How a nanobody might better grip VPS25

The target is VPS25, a subunit of the ESCRT-II complex, from a green alga of the order Chlamydomonadales. ESCRT-II helps cells sort membrane proteins for degradation. The binder is a nanobody, a single antibody domain that usually meets its target through three loops, CDR1, CDR2 and CDR3.

Target sequence: MDKGKTKCLVYWKRVDEWAAVVTEFVRTYGLSDSVMTVDELSSGDDVRGTDLYGLHAEVLTRALKLLEAQGKVRTFKGATPEELGVKFI

Starting binder sequence: DVQLVESGGGSVQAGGSLRLSCAASGKSLSTYVIGWFRQAPGKEREGVAAGLTSRGLIYYADSVKGRFTVSLDNAENTVYLQMNSLKPEDTALYYCAAYEYRRGGGWKIENYDYWGQGTQVTVSS

Predicted starting complex, target first:
């Protein structure tokens, strides 16, 4: 089923494995030096057909924080705490 | 479709402040990604700030973070770039740019469809 949201959604990959999925997505779509919202990473047109589509924001954010600790991305917040953006390095 | 007019440029001493305006006609900017770019003599155009101003979701270049602030006035359909603590290296022609937000593709310079003519900022030491 395309909707990973209804199965045991949390942790079907480890956080470092999700970070690798994000890294490969960035490479595949040429997104170095680009900015996206976290919402775009889980539900945008570019992620359709990837494992990222439909990923819970909490899991995606943990993966992004791991990448940020590695210097691979920078995260930033919008007007509300729920709005998170990411800059890929 | 959308016309952008920058204003507010000028000359200022280092440490000073300027506020640039980017007034839009044609369409509300609330559904647009707005970017501020600058180009110094002999350099490539670089991004200064970009984002969905209606959501307060703005990315700032490291060189300006903490000194520059983007805001939107919906009633005036105008985006502002408040530039504080200006440095000589901020001297450049500043451009406002916009494109209608599309989910996906990122906020790359190549995505911007509409550009203003630019306003000069000169910061003397």
């Amino acid at each position: 089923m395309d909707k990973g949201k209804t199965k045991c959604l949390v942790y079907w990959k480890r956080v470092d494995e999700w970070a690798a999925v994000v890294t490969e997505f960035v490479r595949t779509y040429g997104l170095s030096d680009s900015v996206m919202t976290v919402d775009e990473l889980s539900s945008g047109d570019d992620v359709r057909g990837t494992d990222l589509y439909g990923l819970h924001a909490e899991v995606l954010t943990r993966a992004l924080k791991l990448l940020e600790a590695q210097g691979k991305v920078r995260t930033f917040k919008g007007a509300t705490p729920e709005e998170l953006g990411v800059k890929f390095i | 479709d959308v016309q952008l007019v920058e204003s507010g440029g000028g000359s200022v001493q280092a440490g000073g402040s300027l506020r640039l305006s980017c007034a839009a006609s044609g369409k509300s900017l609330s559904t647009y990604v707005i970017g501020w770019f600058r180009q110094a003599p002999g350099k490539e155009r670089e991004g200064v700030a970009a984002g969905l101003t209606s959501r307060g979701l703005i990315y700032y270049a490291d060189s300006v973070k903490g000194r520059f602030t983007v805001s939107l006035d919906n009633a005036e359909n105008t985006v502002y770039l408040q530039m504080n603590s200006l440095k000589p290296e901020d001297t450049a022609l500043y451009y406002c740019a916009a494109y209608e937000y599309r989910r996906g593709g990122g906020w790359k310079i190549e995505n911007y469809d509409y550009w203003g003519q630019g306003t000069q900022v000169t910061v003397s030491s």

Both chains are numbered sequentially from the first residue shown, so the binder's numbers do not follow an antibody scheme. All structures and binding outcomes here are computed by a prediction model, not measured.

The site on the target mixes characters. The strand residues V35, T37 and F76 offer a largely nonpolar surface, with the basic R74 and K87 close by. The acidic D39 and E40 lie to one side, and a loop carries G78, A79 and E83. In the starting model, the binder's CDR2 covers F76 and its surroundings through L57 and Y59, while D62, just beyond that loop, pairs with the target's R74. CDR3 reaches the target's acidic side with Y101 and R103, and lays W107 on V35 and T37. Each trial below changes the working design, meaning the best one so far.

What happens in the first trial, when CDR2 receives G56Q and Y59W together? The pair is a better predicted binder and becomes the working design. G56 only grazes the target's K77, G78 and A79, whereas Q56 rests on A79. W59 keeps the tyrosine's contacts with V35, F76 and K87. Elsewhere, the binder's Y101 gains a hydrogen bond to E40 and R103 one to the backbone of S43. Perhaps Q56 helps by supplying a side chain where glycine has none, but the two replacements are not separated.

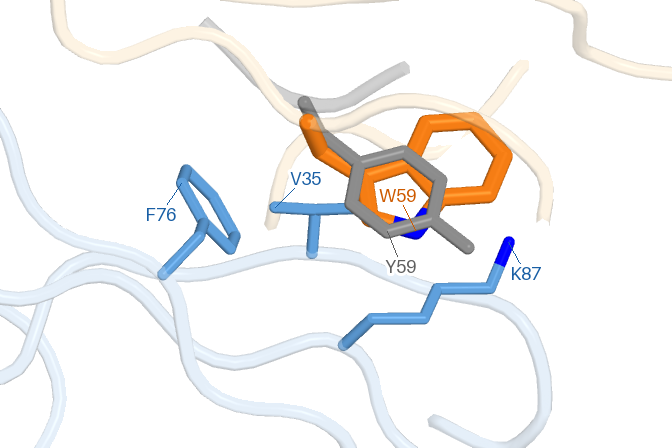
Close-up of Y59W near the target's V35, F76 and K87, with the old side chain gray, the new one orange and the target's residues blue. Dashes in these pictures mark polar contacts in a single prediction; the discussion ignores those that don't recur across predictions.

Can another nonpolar residue stand in for the CDR2 leucine that lies against T37, F76, K77 and G78, as in L57M? The replacement is strongly disfavored by the calculation, and the working design keeps L57. The model gives M57 no reliable placement, so there are no new contacts to compare. Polarity is an unlikely culprit, since both side chains are nonpolar; the difference in shape may matter.

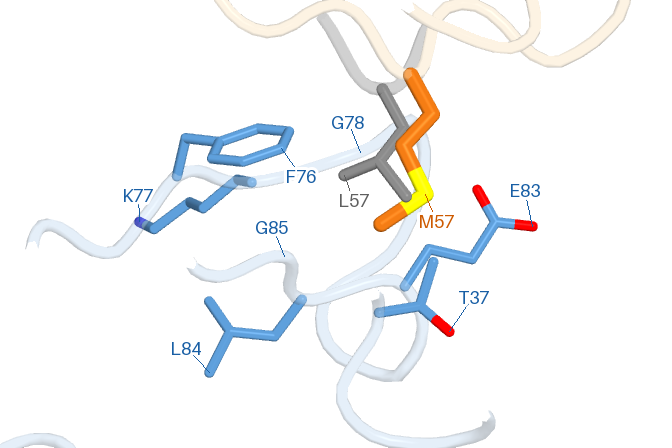
Close-up of L57M, with the target's T37, F76, K77, G78, E83, L84 and G85.

What if a CDR3 residue with no steady contact to the target gains a positive charge, through Y99K? This is predicted to boost binding by a large margin, and K99 joins the working design. K99 itself still makes no steady contact. Around it, the binder's Y101 gives up its bond to E40 for hydrogen bonds to T37 and D39, and R103 loses its links to D39 and S43. A positive charge near the target's acidic patch may help at a distance, though the contacts do not prove it.

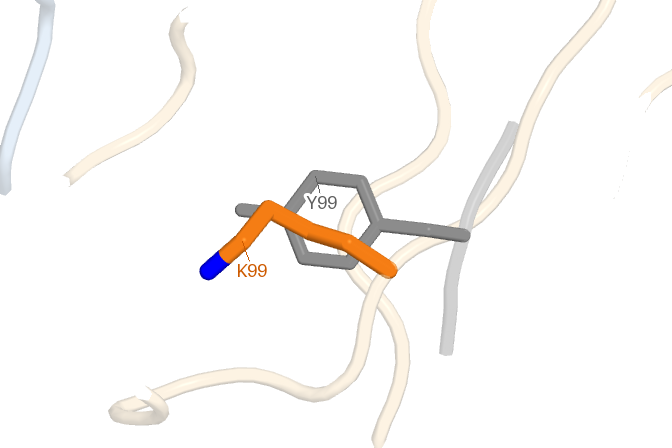
Close-up of Y99K, where no target residue is close enough to be drawn.

Does it help to trim CDR2 with I58V while CDR3 takes D113A? The calculation sees practically no difference, so neither replacement is carried forward. Residue 58 grazes the target's F76 before and after, and residue 113 has no steady contact either way. An unchanged interface fits an unchanged outcome.

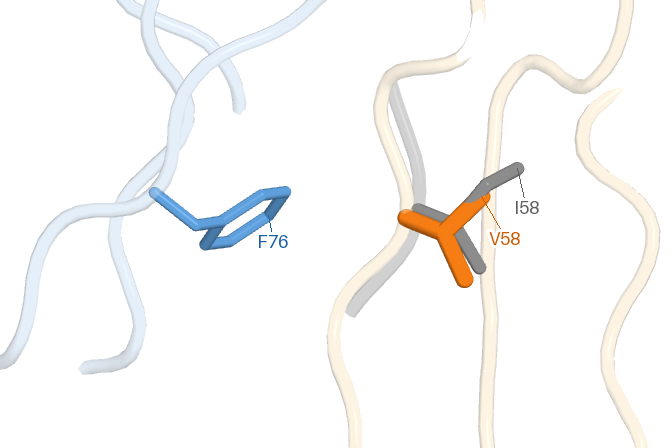
Close-up of I58V beside the target's F76.

What if I58V comes instead with Y112F, which removes a hydroxyl group in CDR3? This pair is computed to be favorable, and both replacements enter the working design. V58 still only brushes F76, and F112, like Y112, has no steady contact with the target. The one gain listed is a hydrogen bond from the backbone of the binder's G105 to S34. The contacts alone do not say which replacement matters.

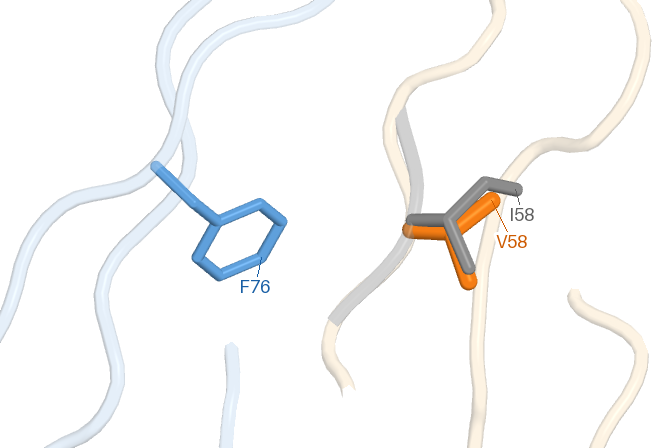
Close-up of I58V beside the target's F76, in the pairing with Y112F.

Would a large aromatic side chain suit the far end of CDR3, if K108W is tried along with the return V58I? The combination is a poorer predicted binder, and the working design stands. K108 bonds to the backbone of the target's G30 and rests on S34. W108 spreads over G30, L31, D33 and S34 but loses that bond, while G105 loses its backbone hydrogen bonds to S34 and D46. More surface contact evidently need not mean better predicted binding; the tryptophan's bulk may disturb the neighboring loop.

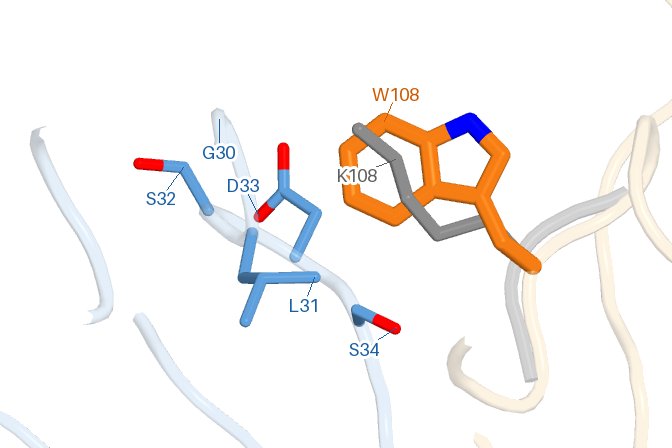
Close-up of K108W, with the target's G30, L31, S32, D33 and S34.

How does the design fare when V58S in CDR2 is joined by R102I in CDR3? The pair is predicted to diminish binding severely, and it is dropped. In the working design, the side chain of R102 forms a salt bridge with D39 and bonds to S43, while its backbone bonds to E40 and D45. I102 merely grazes D45, and S58 touches F76 as lightly as V58 did. A nonpolar isoleucine is probably a poor match for this acidic region, but V58S may share the blame.

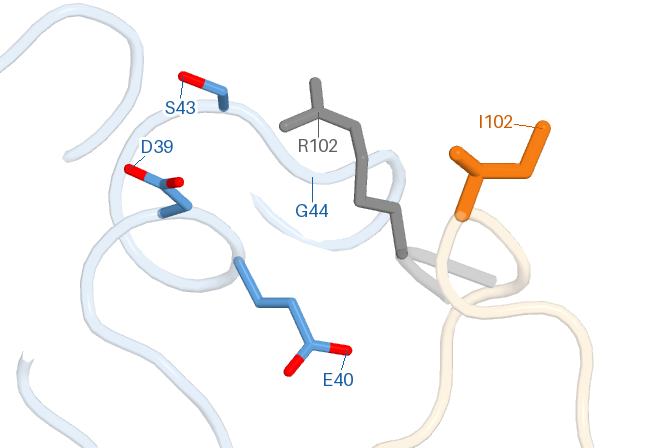
Close-up of R102I, with the target's D39, E40, S43 and G44.

Does I34V, a slight trimming in CDR1, make itself felt? It is computed to be neither favorable nor unfavorable to any real degree, and I34 stays. Neither side chain has a steady contact with the target, and no other contact is reported to shift.

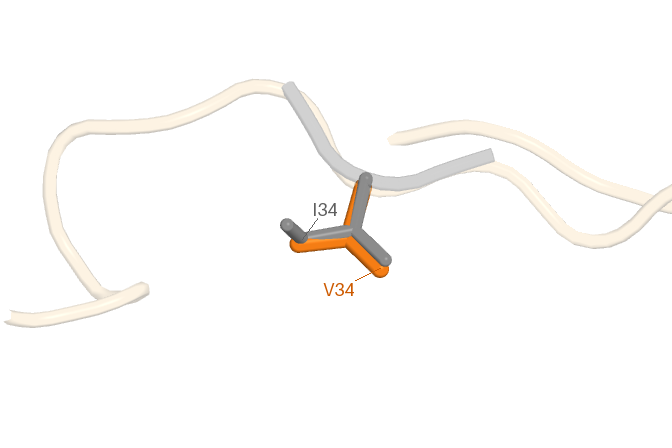
Close-up of I34V, where no target residue is close enough to be drawn.

What of I109E, which puts a negative charge in place of a nonpolar side chain in CDR3? Predicted binding stays about level, so the working design is kept. Position 109 has no steady contact in either version. The binder's W107 does pick up contact with the target's E40, yet that brings no clear predicted benefit.

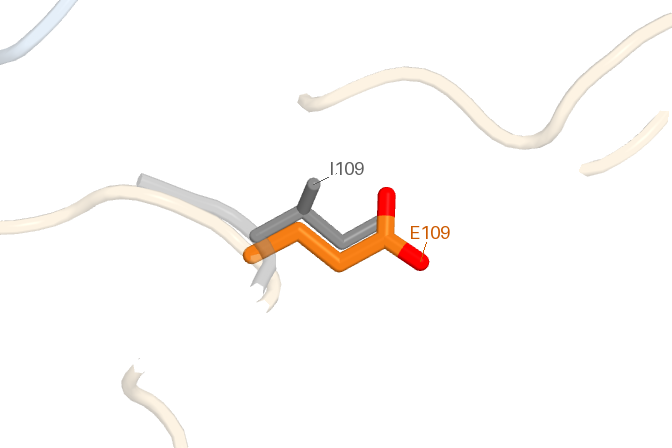
Close-up of I109E, where no target residue is close enough to be drawn.

Can two polar glutamines, V58Q and W59Q, serve the part of CDR2 that faces F76? They make a much poorer predicted binder, and neither is kept. Q59 still touches V35 and F76 but loses K87, and Q58 no longer has steady contact. The binder's L57 also loses L84, D62 its salt bridge with R74, and R102 its backbone bond to E40. A new salt bridge from K99 to E40 does not make up for this. Glutamine lacks the aromatic surface that tryptophan offers F76, a likely part of the problem.

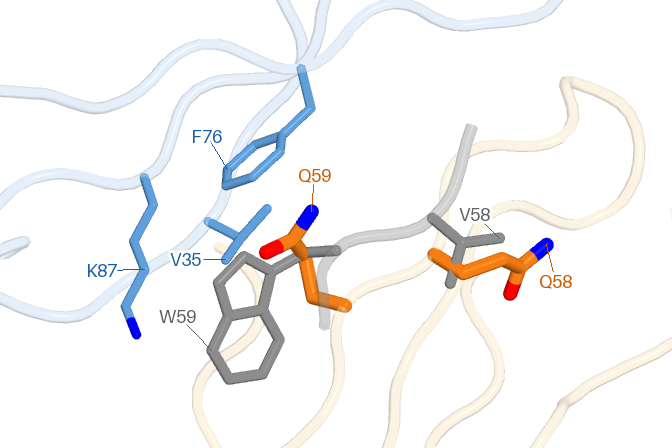
Close-up of W59Q and V58Q, with the target's V35, F76 and K87.

What follows when CDR3 swaps a glycine for a long side chain, G106M, alongside V58T in CDR2? The pair is heavily disfavored by the calculation, and the working design is unchanged. G106 lies lightly against L31, S34, V35, M36 and D46, whereas M106 presses on L31 and S34. The backbones of G105 and W107 both lose hydrogen bonds to S34. The added bulk may push the loop off its path, though V58T was changed too.

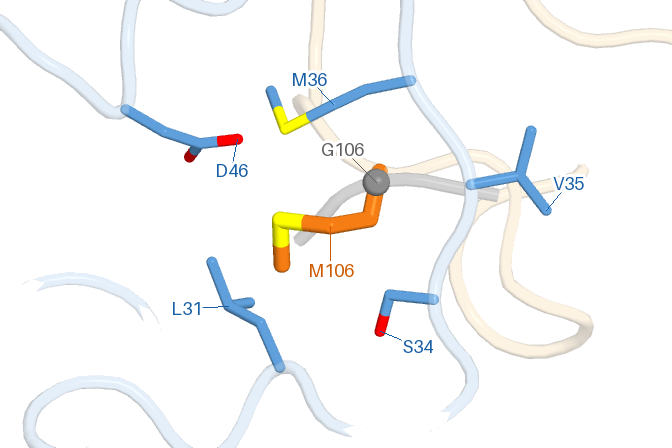
Close-up of G106M, with the target's L31, S34, V35, M36 and D46.

Is there anything to gain in CDR1 from S28T, which adds one methyl group? The prediction barely registers it, and S28 remains. Neither residue has steady contact with the target, and nothing else at the interface is reported to move.

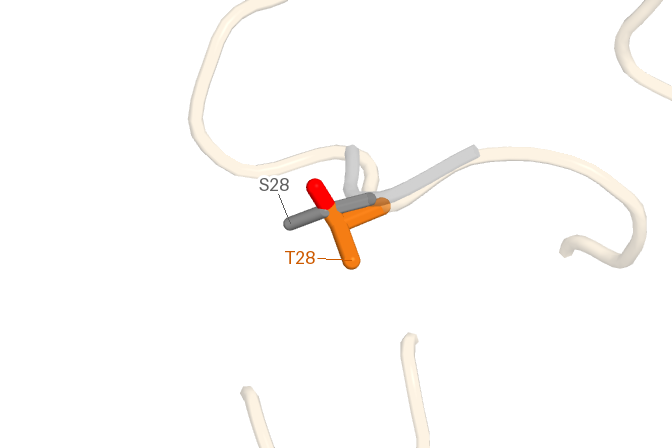
Close-up of S28T, where no target residue is close enough to be drawn.

Can CDR3 accept a rigid proline and lose a negative charge, as in E100P? The outcome is about even, so the replacement is not adopted. Position 100 has no steady contact before or after. The backbone hydrogen bond from G105 to S34 disappears, which suggests that this bond alone is not decisive.

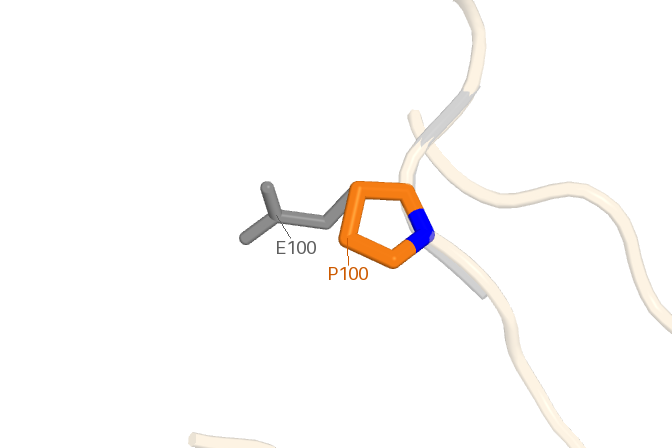
Close-up of E100P, where no target residue is close enough to be drawn.

What if both tryptophans at the interface give way to small polar residues, W59T in CDR2 and W107N in CDR3? The double replacement is computed to be highly unfavorable and is rejected. W59 covers V35, F76 and K87; W107 rests on V35 and T37, hydrogen-bonds to E40, and bonds through its backbone to S34 and V35. With both gone, the model finds no dependable pose. Loss of aromatic surface is a fair inference, but this trial cannot divide the blame.

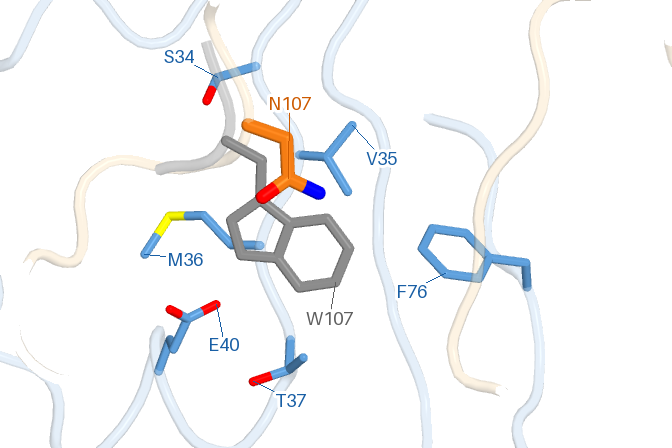
Close-up of W107N, laid onto the earlier design's pose, with the target's S34, V35, M36, T37, E40 and F76.

Does V58I, made alone, undo anything? Predicted binding hardly moves, and V58 is retained. Both side chains just graze F76. This suggests that the earlier gain from I58V with Y112F owes more to Y112F, though its lack of contact leaves the cause open.

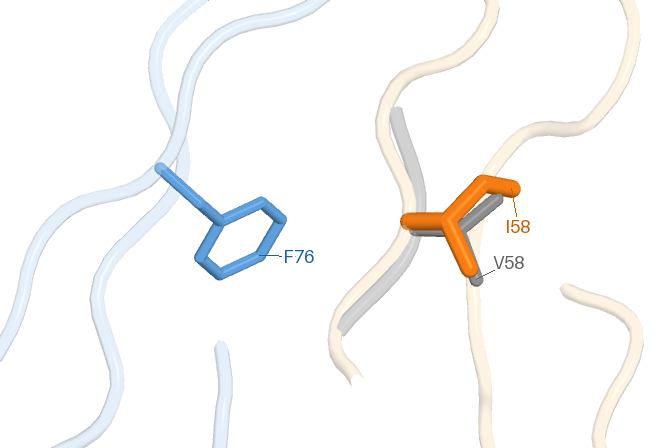
Close-up of V58I beside the target's F76.

Could a nonpolar but non-aromatic residue replace the CDR3 tryptophan, by W107I alone? It is a far poorer predicted binder, so W107 stays. The model no longer settles on a trustworthy pose, and the tryptophan's contacts with S34, V35, T37 and E40 have no dependable substitute. Here the effect belongs to one position: being nonpolar is apparently not enough, and the aromatic ring probably matters.

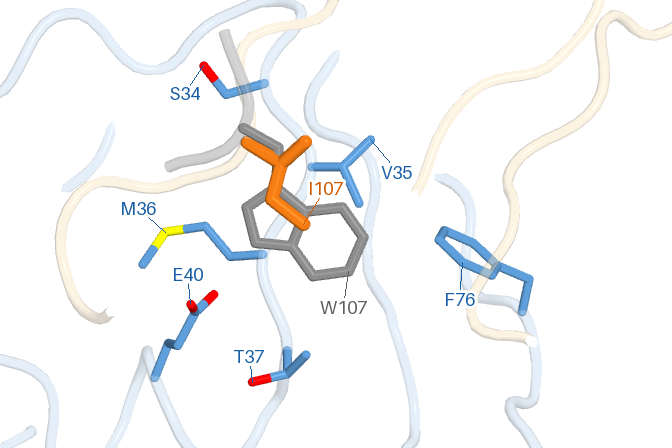
Close-up of W107I, with the target's S34, V35, M36, T37, E40 and F76.

What if the charge moves, with L57R in CDR2 and R102W in CDR3? Together they are predicted to diminish binding drastically, and both are discarded. L57 lies on T37, F76, K77, G78 and L84; R102 serves D39, E40, S43 and D45. Neither new residue can be placed with confidence. A positive arginine beside the target's basic K77 looks unsuitable, but the two effects cannot be told apart.

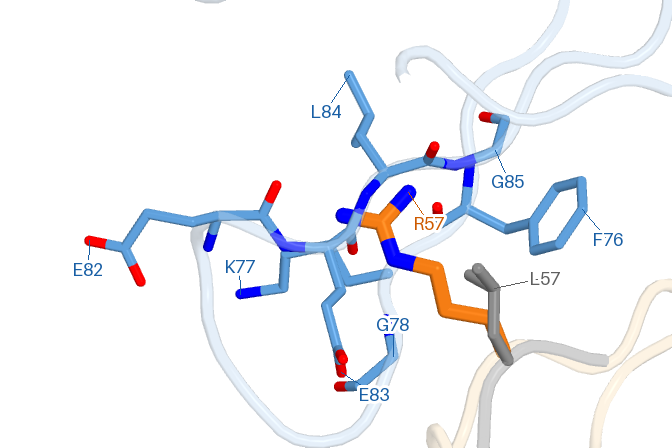
Close-up of L57R, laid onto the earlier design's pose, with the target's F76, K77, G78, E82, E83, L84 and G85.

How does CDR3 respond to G105V and K108S? The pair is strongly unfavorable by calculation, and the working design holds. V105 loses the glycine's backbone bonds to S34 and D46 and only skims E40. S108 is too short to keep the lysine's reach and touches D33 and S34 lightly. The binder's Y101 trades its bonds to T37 and D39 for one to E40, while R103 regains D39 and S43. Those gains do not rescue the pair.

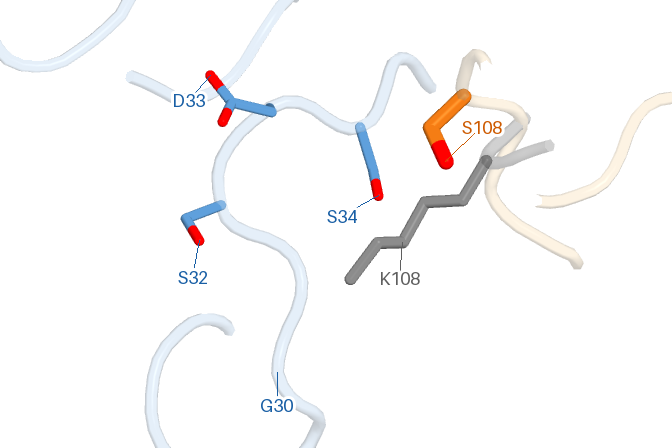
Close-up of K108S, with the target's G30, S32, D33 and S34.

Can the design do without its arginine at 102 if W59Y and R102S arrive together? The calculation rates the result about equal, so the working design does not change. Y59 keeps V35, F76 and K87 and adds a hydrogen bond to R74. S102 retains only a light touch on D45, but the binder's R55 forms a new salt bridge with D39. That new link may offset part of what R102 gave up.

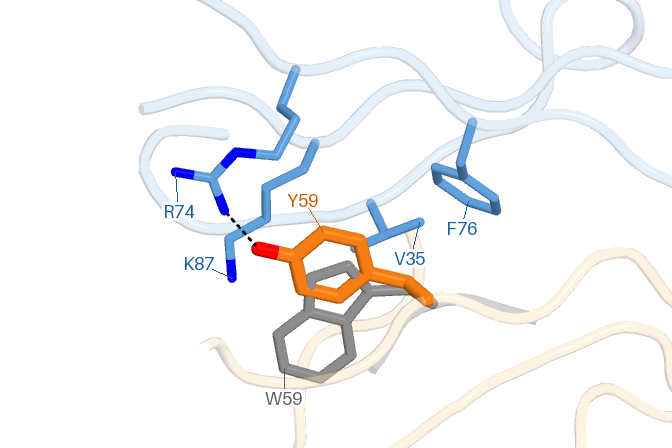
Close-up of W59Y, with the target's V35, R74, F76 and K87.

The overall best is therefore the working design reached with Y112F. It carries G56Q, Y59W, Y99K, I58V and Y112F, and is a far better predicted binder than the start, with moderate confidence in its modelled interface.

Final binder sequence: DVQLVESGGGSVQAGGSLRLSCAASGKSLSTYVIGWFRQAPGKEREGVAAGLTSRQLVWYADSVKGRFTVSLDNAENTVYLQMNSLKPEDTALYYCAAKEYRRGGGWKIENFDYWGQGTQVTVSS

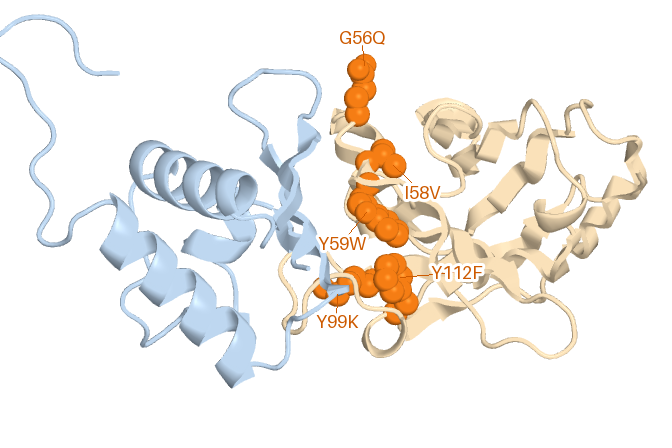
The whole final complex, with the target pale blue, the binder pale orange and the side chains that differ from the start shown as orange spheres.

What, then, does this target want from a binder? The predictions favor an aromatic residue at 59 against V35, F76 and K87: tryptophan and tyrosine both appear workable, while glutamine and threonine fare badly, though always with a partner change. They favor tryptophan at 107, where isoleucine alone fails, and leucine at 57, where even methionine fails. At 58, valine and isoleucine look interchangeable; polar choices appear only in poor combinations, so caution is fair.

Toward the acidic D39, E40, D45 and D46, positive charge seems welcome. Lysine at 99 brings a large predicted gain without steady contact of its own. Arginine at 102 makes many contacts, yet serine is tolerated beside W59Y, so arginine looks useful rather than essential; isoleucine and tryptophan there occur only in failing pairs. Lysine at 108 is the safer choice over tryptophan or serine, and glycine at 105 and 106 over bulkier residues, although paired changes leave some doubt. Finally, residues without steady contact often matter little, as at 28, 34, 100 and 109, but K99 and probably F112 show that they are still worth testing.